The target is the bacterial RNA-binding protein KhpA.

Target sequence: MSELKDLINYVSKALVDMPDHVEVNEIVGEQTTVIELKVDKSDLGKVIGKQGRTARALRTILNAASTKLKKRSVLEIIE

Starting antibody Fv, with its heavy chain (HC) and light chain (LC) each numbered sequentially: VH: EVQLVQSGAEVKKPGSSVKVSCKASGGSFRLQGISWVRQAPGQGLEWMGGIILFEDKTNYAQKFQGRVTITADESTSTAYMELSSLRSEDTAVYYCARLNVLSPFYLESWGQGTLVTVSS VL: NFMLTQPHSVSESPGKTVTISCTRSSGDIEVHGVYWYQQRPGSAPTTVIYRNNKRPSGVPDRFSGSIDSSSNSASLTISGLKTEDEADYYCQSYDIPSKIRVFGGGTKLTVL

Here is the predicted structure of the unmutated complex.
């Protein structure tokens, strides 16, 4: 099971009004993983945050966790 | 919602520089990134570089490293691309294209293009 | 550091289906992602597919994207072809480690 997927799922559910609509998928390559995050449209603002600060924080945390796992990961937020 | 309007066509001599502007209207400029893509006459699209405002990052294609400078002015919601040491093969239409905070990987919307002609 | 290869041209009749391929020379195309752009003559490009198979709002569902991992290629499929679909189509892929973008050479679609 992917620690990165679980991390984004947990944090995203804590940020949004409709946690049951949070979907996290991953595309796993040999050294790189893409995390796809989908939230309810009404929650996009909560994941982005004022001036994009929340999305930037999510990506910062994901990058740090990925470095610990000796992987590269990126976050894409899907509408 | 977001519109990108570029500066007008320019004619330049070899060895000079050109600075193309791209003004974004609609949406929050801070939540955007701007990439620059060029297209020589009858040729395909070529990515030059970009600025990602929501991550405070700028990057360049290796081919253009050292000749291209990409900047932005948040107070005017305008991005700029400056290409120096111009050659005739730099004659092209230069496009700006928007990235958003959701997906920094694809070019969501495009400006109208700016023709830069380099001739002696 | 990698190339995207597209056929130079394709043609098909109105109402039919066409598929345009895009092959990445190195690195997993599905992981790095493929993006498809339409460019009509004299116009700026517009996005028709992002992140392999996703459609932006306003793009008709007759445009679809897919990945073939065994050949490290992507396909843009346009069903129910209309004459306004006649355009140049570019694939683009991202290289996650180097943060660069590369376009394919483009495919001219003729609707006859």

All structures and outcomes here are computed predictions, and none has been checked by experiment.

## Candidate 1: LC Val31, Asn52 and Pro97

Here asparagine in place of LC Val31, tryptophan in place of LC Asn52 and glutamate in place of LC Pro97 together lower predicted binding. In the starting design, Val31 in CDR-L1 rests against target Ile27 and Thr32, Pro97 in CDR-L3 lies against target Arg72, and Asn52 in CDR-L2 has no stable partner.

The candidate cannot be placed reliably on the target, so its contacts are unknown and no single swap can be blamed. The starting sequence remains the working design.

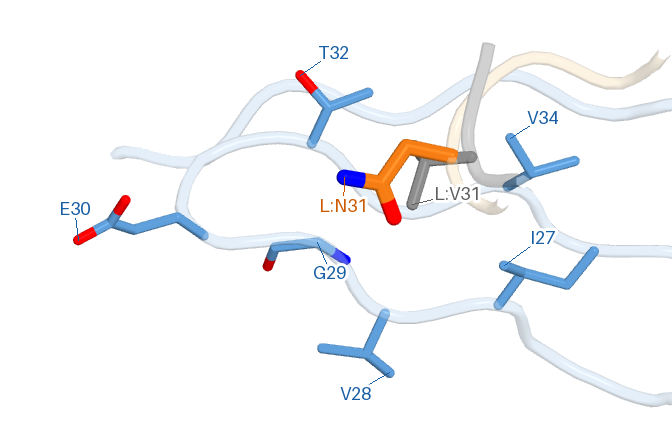
Asparagine in place of LC Val31, overlaid on the earlier pose near target Ile27 and Thr32, with the old side chain gray, the new one orange and target residues blue. Only one of the repeated predictions is pictured each time, with dashes for its possible hydrogen bonds; the text goes by what most predictions agree on, which may be fewer bonds.

## Candidate 2: LC Arg51

With asparagine in place of LC Arg51, modelled binding to the target is preserved. This CDR-L2 arginine lies against target Val34 and Glu76 and forms salt bridges with target Glu36 and Glu76. The shorter, neutral asparagine trades all of this for a hydrogen bond to Glu76.

The salt bridges therefore seem dispensable, perhaps because pairing charges gains little over leaving them in water. The swap is not carried forward.

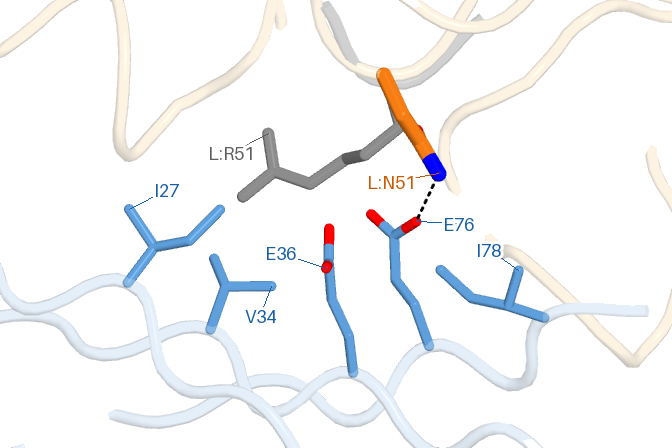
Asparagine in place of LC Arg51, with target Val34, Glu36 and Glu76.

## Candidate 3: HC Leu31

Predicted affinity with asparagine in place of HC Leu31 turns out essentially unchanged. The leucine, in CDR-H1, touches target Ile48 in a helix and target Gln51 in the adjoining loop. Asparagine keeps only the Gln51 contact, which suggests that this position tolerates a polar residue of similar size and need not reach Ile48. The working design keeps leucine.

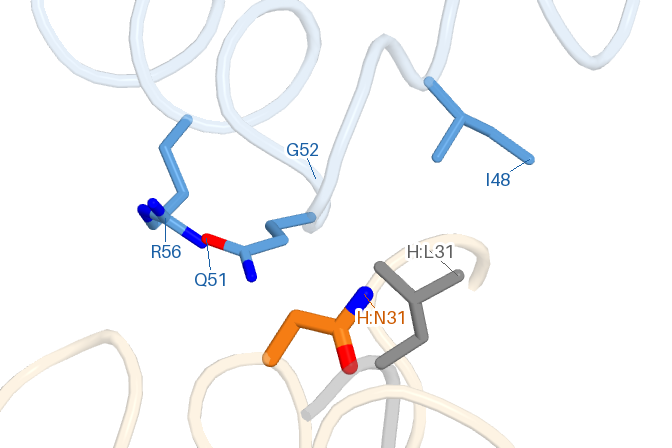
Asparagine in place of HC Leu31, with target Ile48 and Gln51.

## Candidate 4: HC Glu55

With valine in place of HC Glu55, the antibody is predicted to bind far worse than the working design. The glutamate, in CDR-H2, only grazes target Arg56 and Arg59, and the valine candidate yields no dependable bound structure.

Such light contact does not explain so large a loss. One possibility is that a negative charge beside these helical arginines helps even without close pairing, since electrostatic attraction reaches beyond touching distance. Glutamate stays.

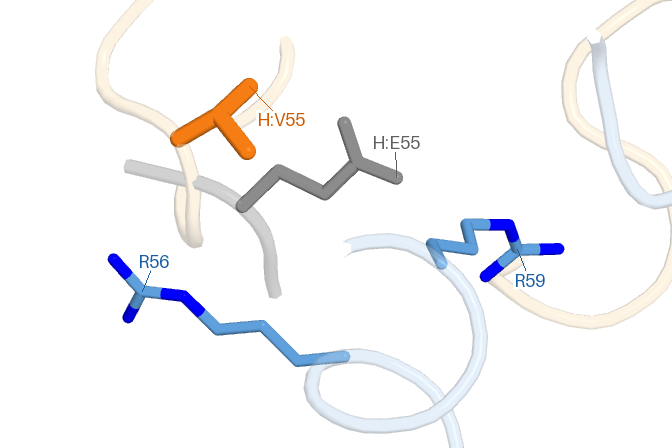
Valine in place of HC Glu55, with target Arg56 and Arg59.

## Candidate 5: HC Phe105

Here histidine in place of HC Phe105 keeps computed binding steady. The CDR-H3 phenylalanine sits against Val74 and Glu76 on a target strand. Histidine holds both contacts and adds a hydrogen bond to Glu76, while LC Arg51 loses its salt bridge to that same residue. One polar interaction may simply offset the other, and the swap is not adopted.

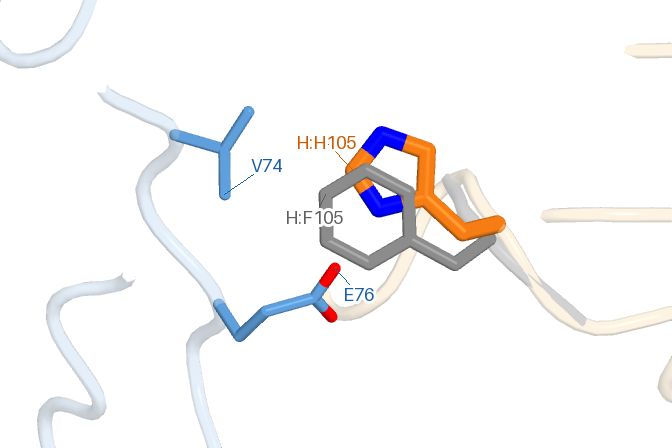
Histidine in place of HC Phe105, with target Val74 and Glu76.

## Candidate 6: HC Leu31

With phenylalanine in place of HC Leu31, predicted binding to the target is severely impaired. Leucine fits against target Ile48 and Gln51, whereas the phenylalanine candidate has no trustworthy placement from which to read contacts.

Since asparagine is tolerated here, size and shape probably matter more than hydrophobicity, and a rigid aromatic ring may not fit. The working design is unchanged.

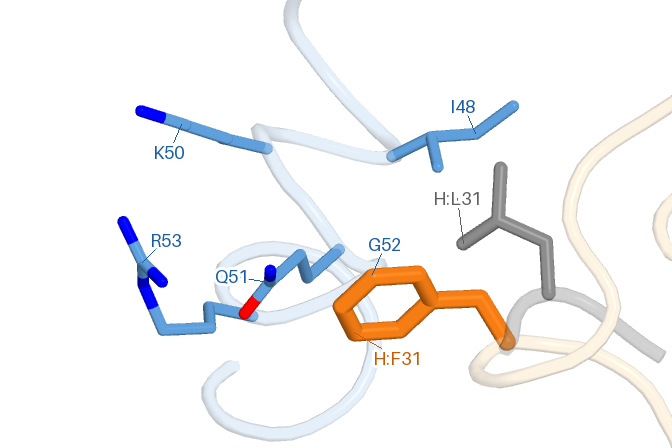
Phenylalanine in place of HC Leu31, overlaid on the earlier pose near target Ile48, Gln51 and Gly52.

## Candidate 7: LC Val31

Modelled affinity with histidine in place of LC Val31 turns out lower. Valine offers a compact nonpolar surface to the target strand residues Ile27 and Thr32. With histidine, the complex is too uncertain to show what replaces those contacts.

The asparagine in candidate 1 is also polar and also accompanies a loss, although among other swaps. A preference for a small hydrophobic side chain would fit both results. Valine is retained.

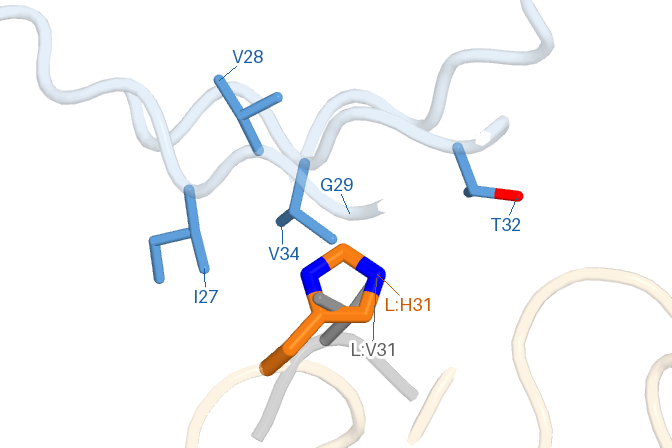
Histidine in place of LC Val31, with target Ile27, Gly29 and Thr32.

## Candidate 8: HC Phe105

With methionine in place of HC Phe105, the antibody's expected binding is far better than that of the working design. Methionine touches target Val74 and Glu76, just as phenylalanine does, and the differences appear elsewhere. HC Arg30 now meets target Gln51, HC Glu55 gains a backbone hydrogen bond with target Arg56, and LC Ile96 reaches target Ser73. Meanwhile LC Glu30 eases off target Ile27, and LC Arg51 loses its salt bridge to target Glu36 and its packing against Glu76.

A flexible, unbranched side chain may settle onto the strand better than the ring of either phenylalanine or histidine, letting the surrounding loops adjust. This candidate becomes the working design.

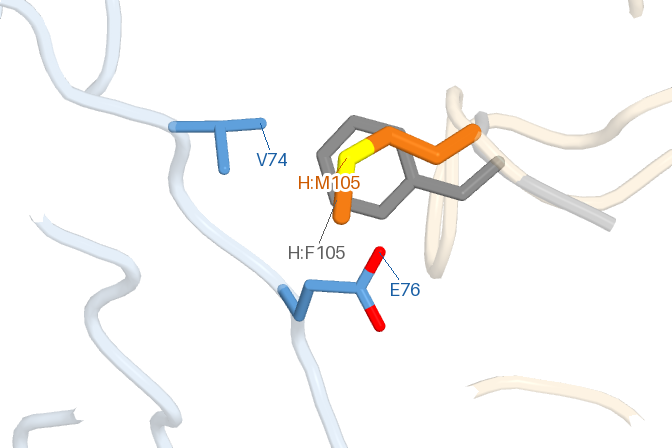
Methionine in place of HC Phe105, with target Val74 and Glu76.

## Candidate 9: HC Val101

Here glutamate in place of HC Val101 lowers predicted binding. The CDR-H3 valine rests on target Ile48 and makes a backbone hydrogen bond to target Arg59. Glutamate keeps that bond but loses Ile48, as does HC Leu31. HC Phe54 comes into contact with target Arg56, which loses its hydrogen bond with HC Glu55 and its salt bridge with HC Asp56.

Despite the nearby arginines, this side chain faces a hydrophobic residue, which probably makes it a poor home for a carboxylate. The swap is dropped.

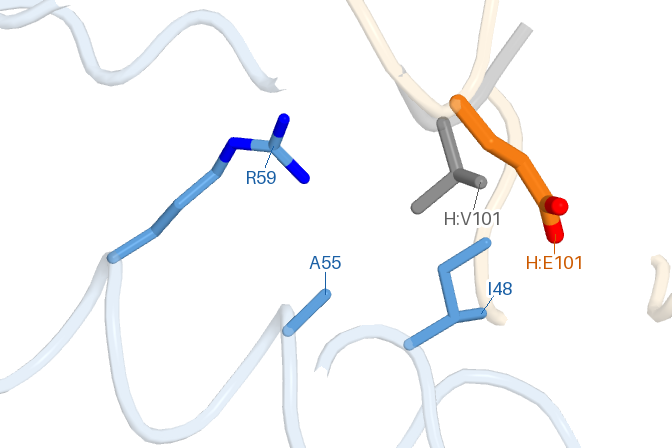
Glutamate in place of HC Val101, with target Ile48, Ala55 and Arg59.

## Candidate 10: HC Glu55, HC Leu102 and LC Pro97

With phenylalanine in place of HC Glu55, asparagine in place of HC Leu102 and isoleucine in place of LC Pro97, computed binding to the target is greatly impaired. In the working design, Glu55 has its backbone hydrogen bond with target Arg56, and Pro97 touches target Thr32 and Arg72. Leu102 in CDR-H3 spans target Ile48 and Ile77, while its backbone bonds to target Arg59 and to the main chain of Ile77.

No reliable complex emerges for the candidate. Losing the leucine's hydrophobic contacts could be costly, but candidate 4 shows that replacing Glu55 alone can bring a large drop, so the contributions cannot be separated. None of the swaps is kept.

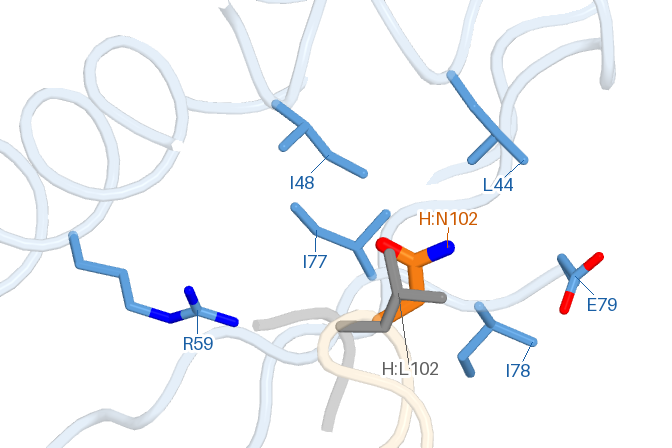
Asparagine in place of HC Leu102, with target Ile48, Arg59 and Ile77.

## Candidate 11: HC Glu55

Predicted affinity with glutamine in place of HC Glu55 turns out much lower. The backbone hydrogen bond with target Arg56 disappears, and glutamine finds no lasting partner. The salt bridge from HC Asp56 to Arg56 also goes, along with the contacts of HC Arg30 with target Gln51 and HC Pro104 with target Arg59. Light-chain gains at target Ile27, Glu36 and Ile78 do not compensate.

Glutamine has nearly the shape of glutamate but no charge. Taken with the valine result, this suggests that the negative charge helps hold CDR-H2 beside the target's basic helix. The working design keeps glutamate.

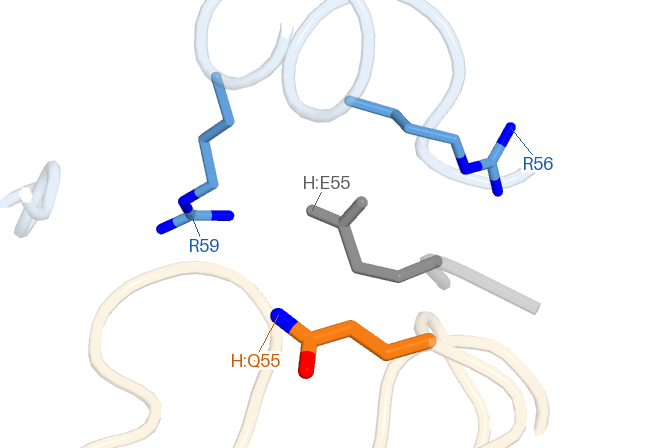
Glutamine in place of HC Glu55, with target Arg56 and Arg59.

## Candidate 12: HC Tyr106, LC Asp28 and LC Glu30

With tryptophan in place of HC Tyr106, glutamate in place of LC Asp28 and lysine in place of LC Glu30, modelled binding is better than that of the working design. Neither residue at HC 106 in CDR-H3 makes steady target contact, and both residues at LC 30 in CDR-L1 merely brush target Ile27. Unlike the shorter aspartate, LC Glu28 reaches a target loop, touching Gly29 and hydrogen bonding to the backbone of target Glu30.

Elsewhere, HC Glu55 gains a salt bridge with target Arg56, and LC Val31 shifts from target Gly29 to Ile27. HC Leu102 loses its bond to target Arg59, and LC Arg51 leaves target Val34. The longer reach of Glu28 is a plausible contributor, but no candidate tests it alone. All three swaps enter the working design.

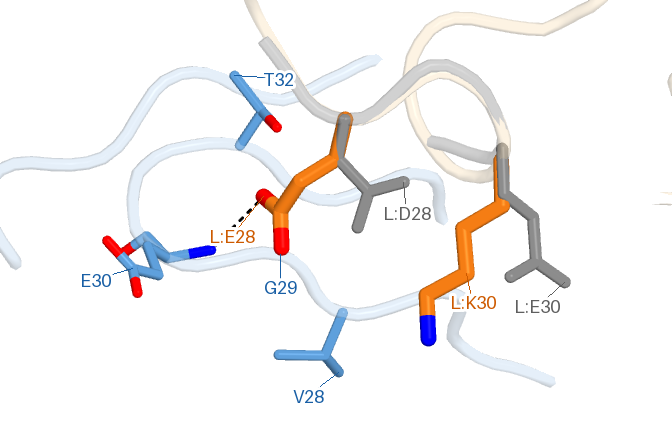
Glutamate in place of LC Asp28 and lysine in place of LC Glu30, with target Val28, Gly29, Glu30 and Thr32.

## Candidate 13: HC Pro104

Here isoleucine in place of HC Pro104 raises predicted binding. The CDR-H3 proline leans on target Arg59, whereas isoleucine lies against target Val74 and makes a backbone hydrogen bond to target Glu76. HC Leu102 recovers its bond to Arg59, although HC Glu55 loses its salt bridge with target Arg56.

Proline has no backbone NH to donate. Isoleucine supplies one along with a branched hydrophobic side chain, and both likely suit this strand. The swap is carried forward.

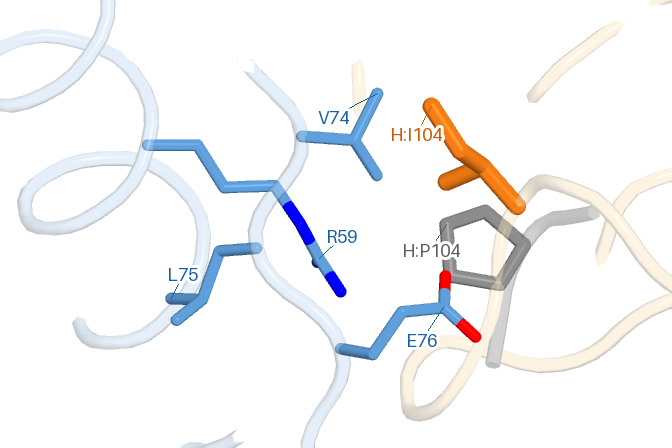
Isoleucine in place of HC Pro104, with target Arg59, Val74 and Glu76.

## Candidate 14: HC Phe54

With tyrosine in place of HC Phe54, expected binding to the target is sharply impaired. The CDR-H2 phenylalanine skims target Arg56 and Arg59, and tyrosine does the same while also grazing target Gln51. HC Glu55 loses its backbone hydrogen bond with Arg56, HC Met105 loses contact with target Val34, and LC Val31 parts from target Thr33.

The added hydroxyl may nudge the antibody out of position, but these faint local contacts do not account for the size of the drop. Phenylalanine stays.

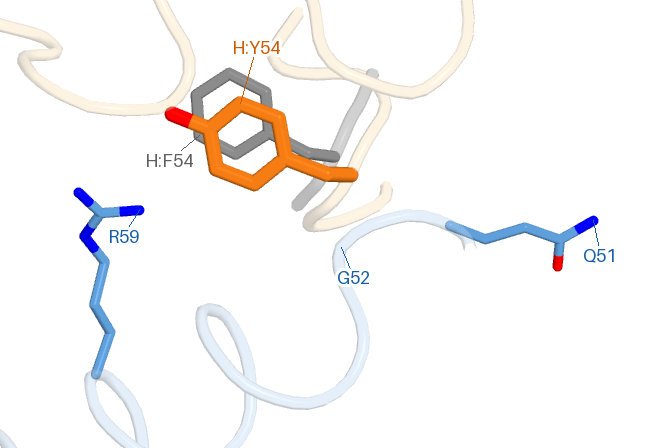
Tyrosine in place of HC Phe54, with target Gln51, Gly52 and Arg59.

## Candidate 15: HC Val101, LC Glu28 and LC Lys30

With leucine in place of HC Val101, aspartate in place of LC Glu28 and leucine in place of LC Lys30, predicted affinity turns out far lower. Leu101 keeps the backbone bond to target Arg59 but loses target Ile48, as does HC Leu31. Asp28 gives up target Gly29 and Glu30, and Leu30 lacks the contact that lysine now makes with target Ile27.

Target Arg56 exchanges its bonds with HC Glu55 and Asp56 for contacts with HC Leu53 and Phe54, and HC Arg30 approaches the like-charged target Arg53. Much of this echoes candidate 9, hinting that position 101 needs valine's compact shape, though the light-chain swaps may share the blame. The candidate is set aside.

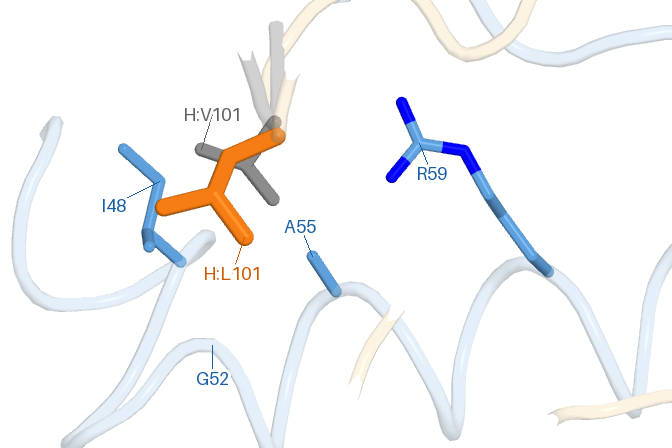
Leucine in place of HC Val101, with target Ile48, Gly52, Ala55 and Arg59.

## The resulting design

Candidate 13 is the best overall and is predicted to bind far better than the start, with a confidently modelled interface. It carries HC Ile104, Met105 and Trp106, and LC Glu28 and Lys30.

Final sequence: VH: EVQLVQSGAEVKKPGSSVKVSCKASGGSFRLQGISWVRQAPGQGLEWMGGIILFEDKTNYAQKFQGRVTITADESTSTAYMELSSLRSEDTAVYYCARLNVLSIMWLESWGQGTLVTVSS VL: NFMLTQPHSVSESPGKTVTISCTRSSGEIKVHGVYWYQQRPGSAPTTVIYRNNKRPSGVPDRFSGSIDSSSNSASLTISGLKTEDEADYYCQSYDIPSKIRVFGGGTKLTVL

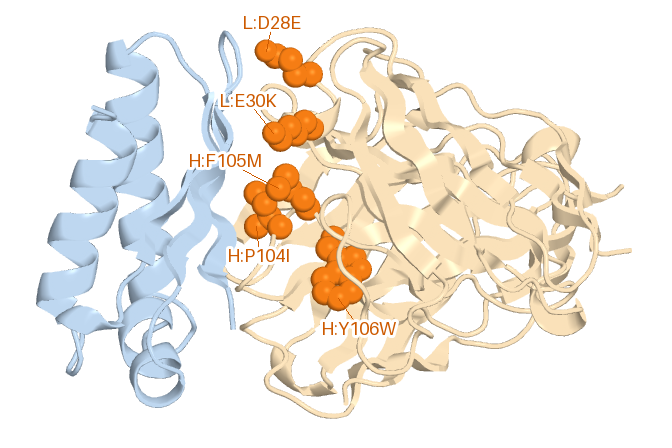
The whole final complex, with the target pale blue, the antibody pale orange and the side chains that differ from the start as orange spheres.

## What KhpA wants from a binder

The predictions favor a largely hydrophobic CDR-H3 spanning the target's helices and strands. HC Val101 and Leu102 cover target Ile48, Leu102 pairs with the backbone of target Ile77, and HC Ser103 hydrogen bonds to target Glu76. The clearest gains come over target Val74 and Glu76, from a flexible methionine at HC 105 and an isoleucine with a free backbone NH at HC 104.

Beside target Arg56, the models favor an acidic CDR-H2, with glutamate at HC 55 and a salt bridge from HC Asp56. On the light chain, the nonpolar Val31, Ile96 and Pro97 cover the strands around target Thr32 and Arg72, and Glu28 may help by reaching the adjoining loop. Asparagine is tolerated at LC 51 and HC 31, at least in the starting design.

The predictions argue against removing the charge at HC 55, adding a hydroxyl to HC Phe54, placing a bulky ring at HC 31 or a polar ring at LC 31, and giving HC 101 a charged or, less certainly, a longer side chain.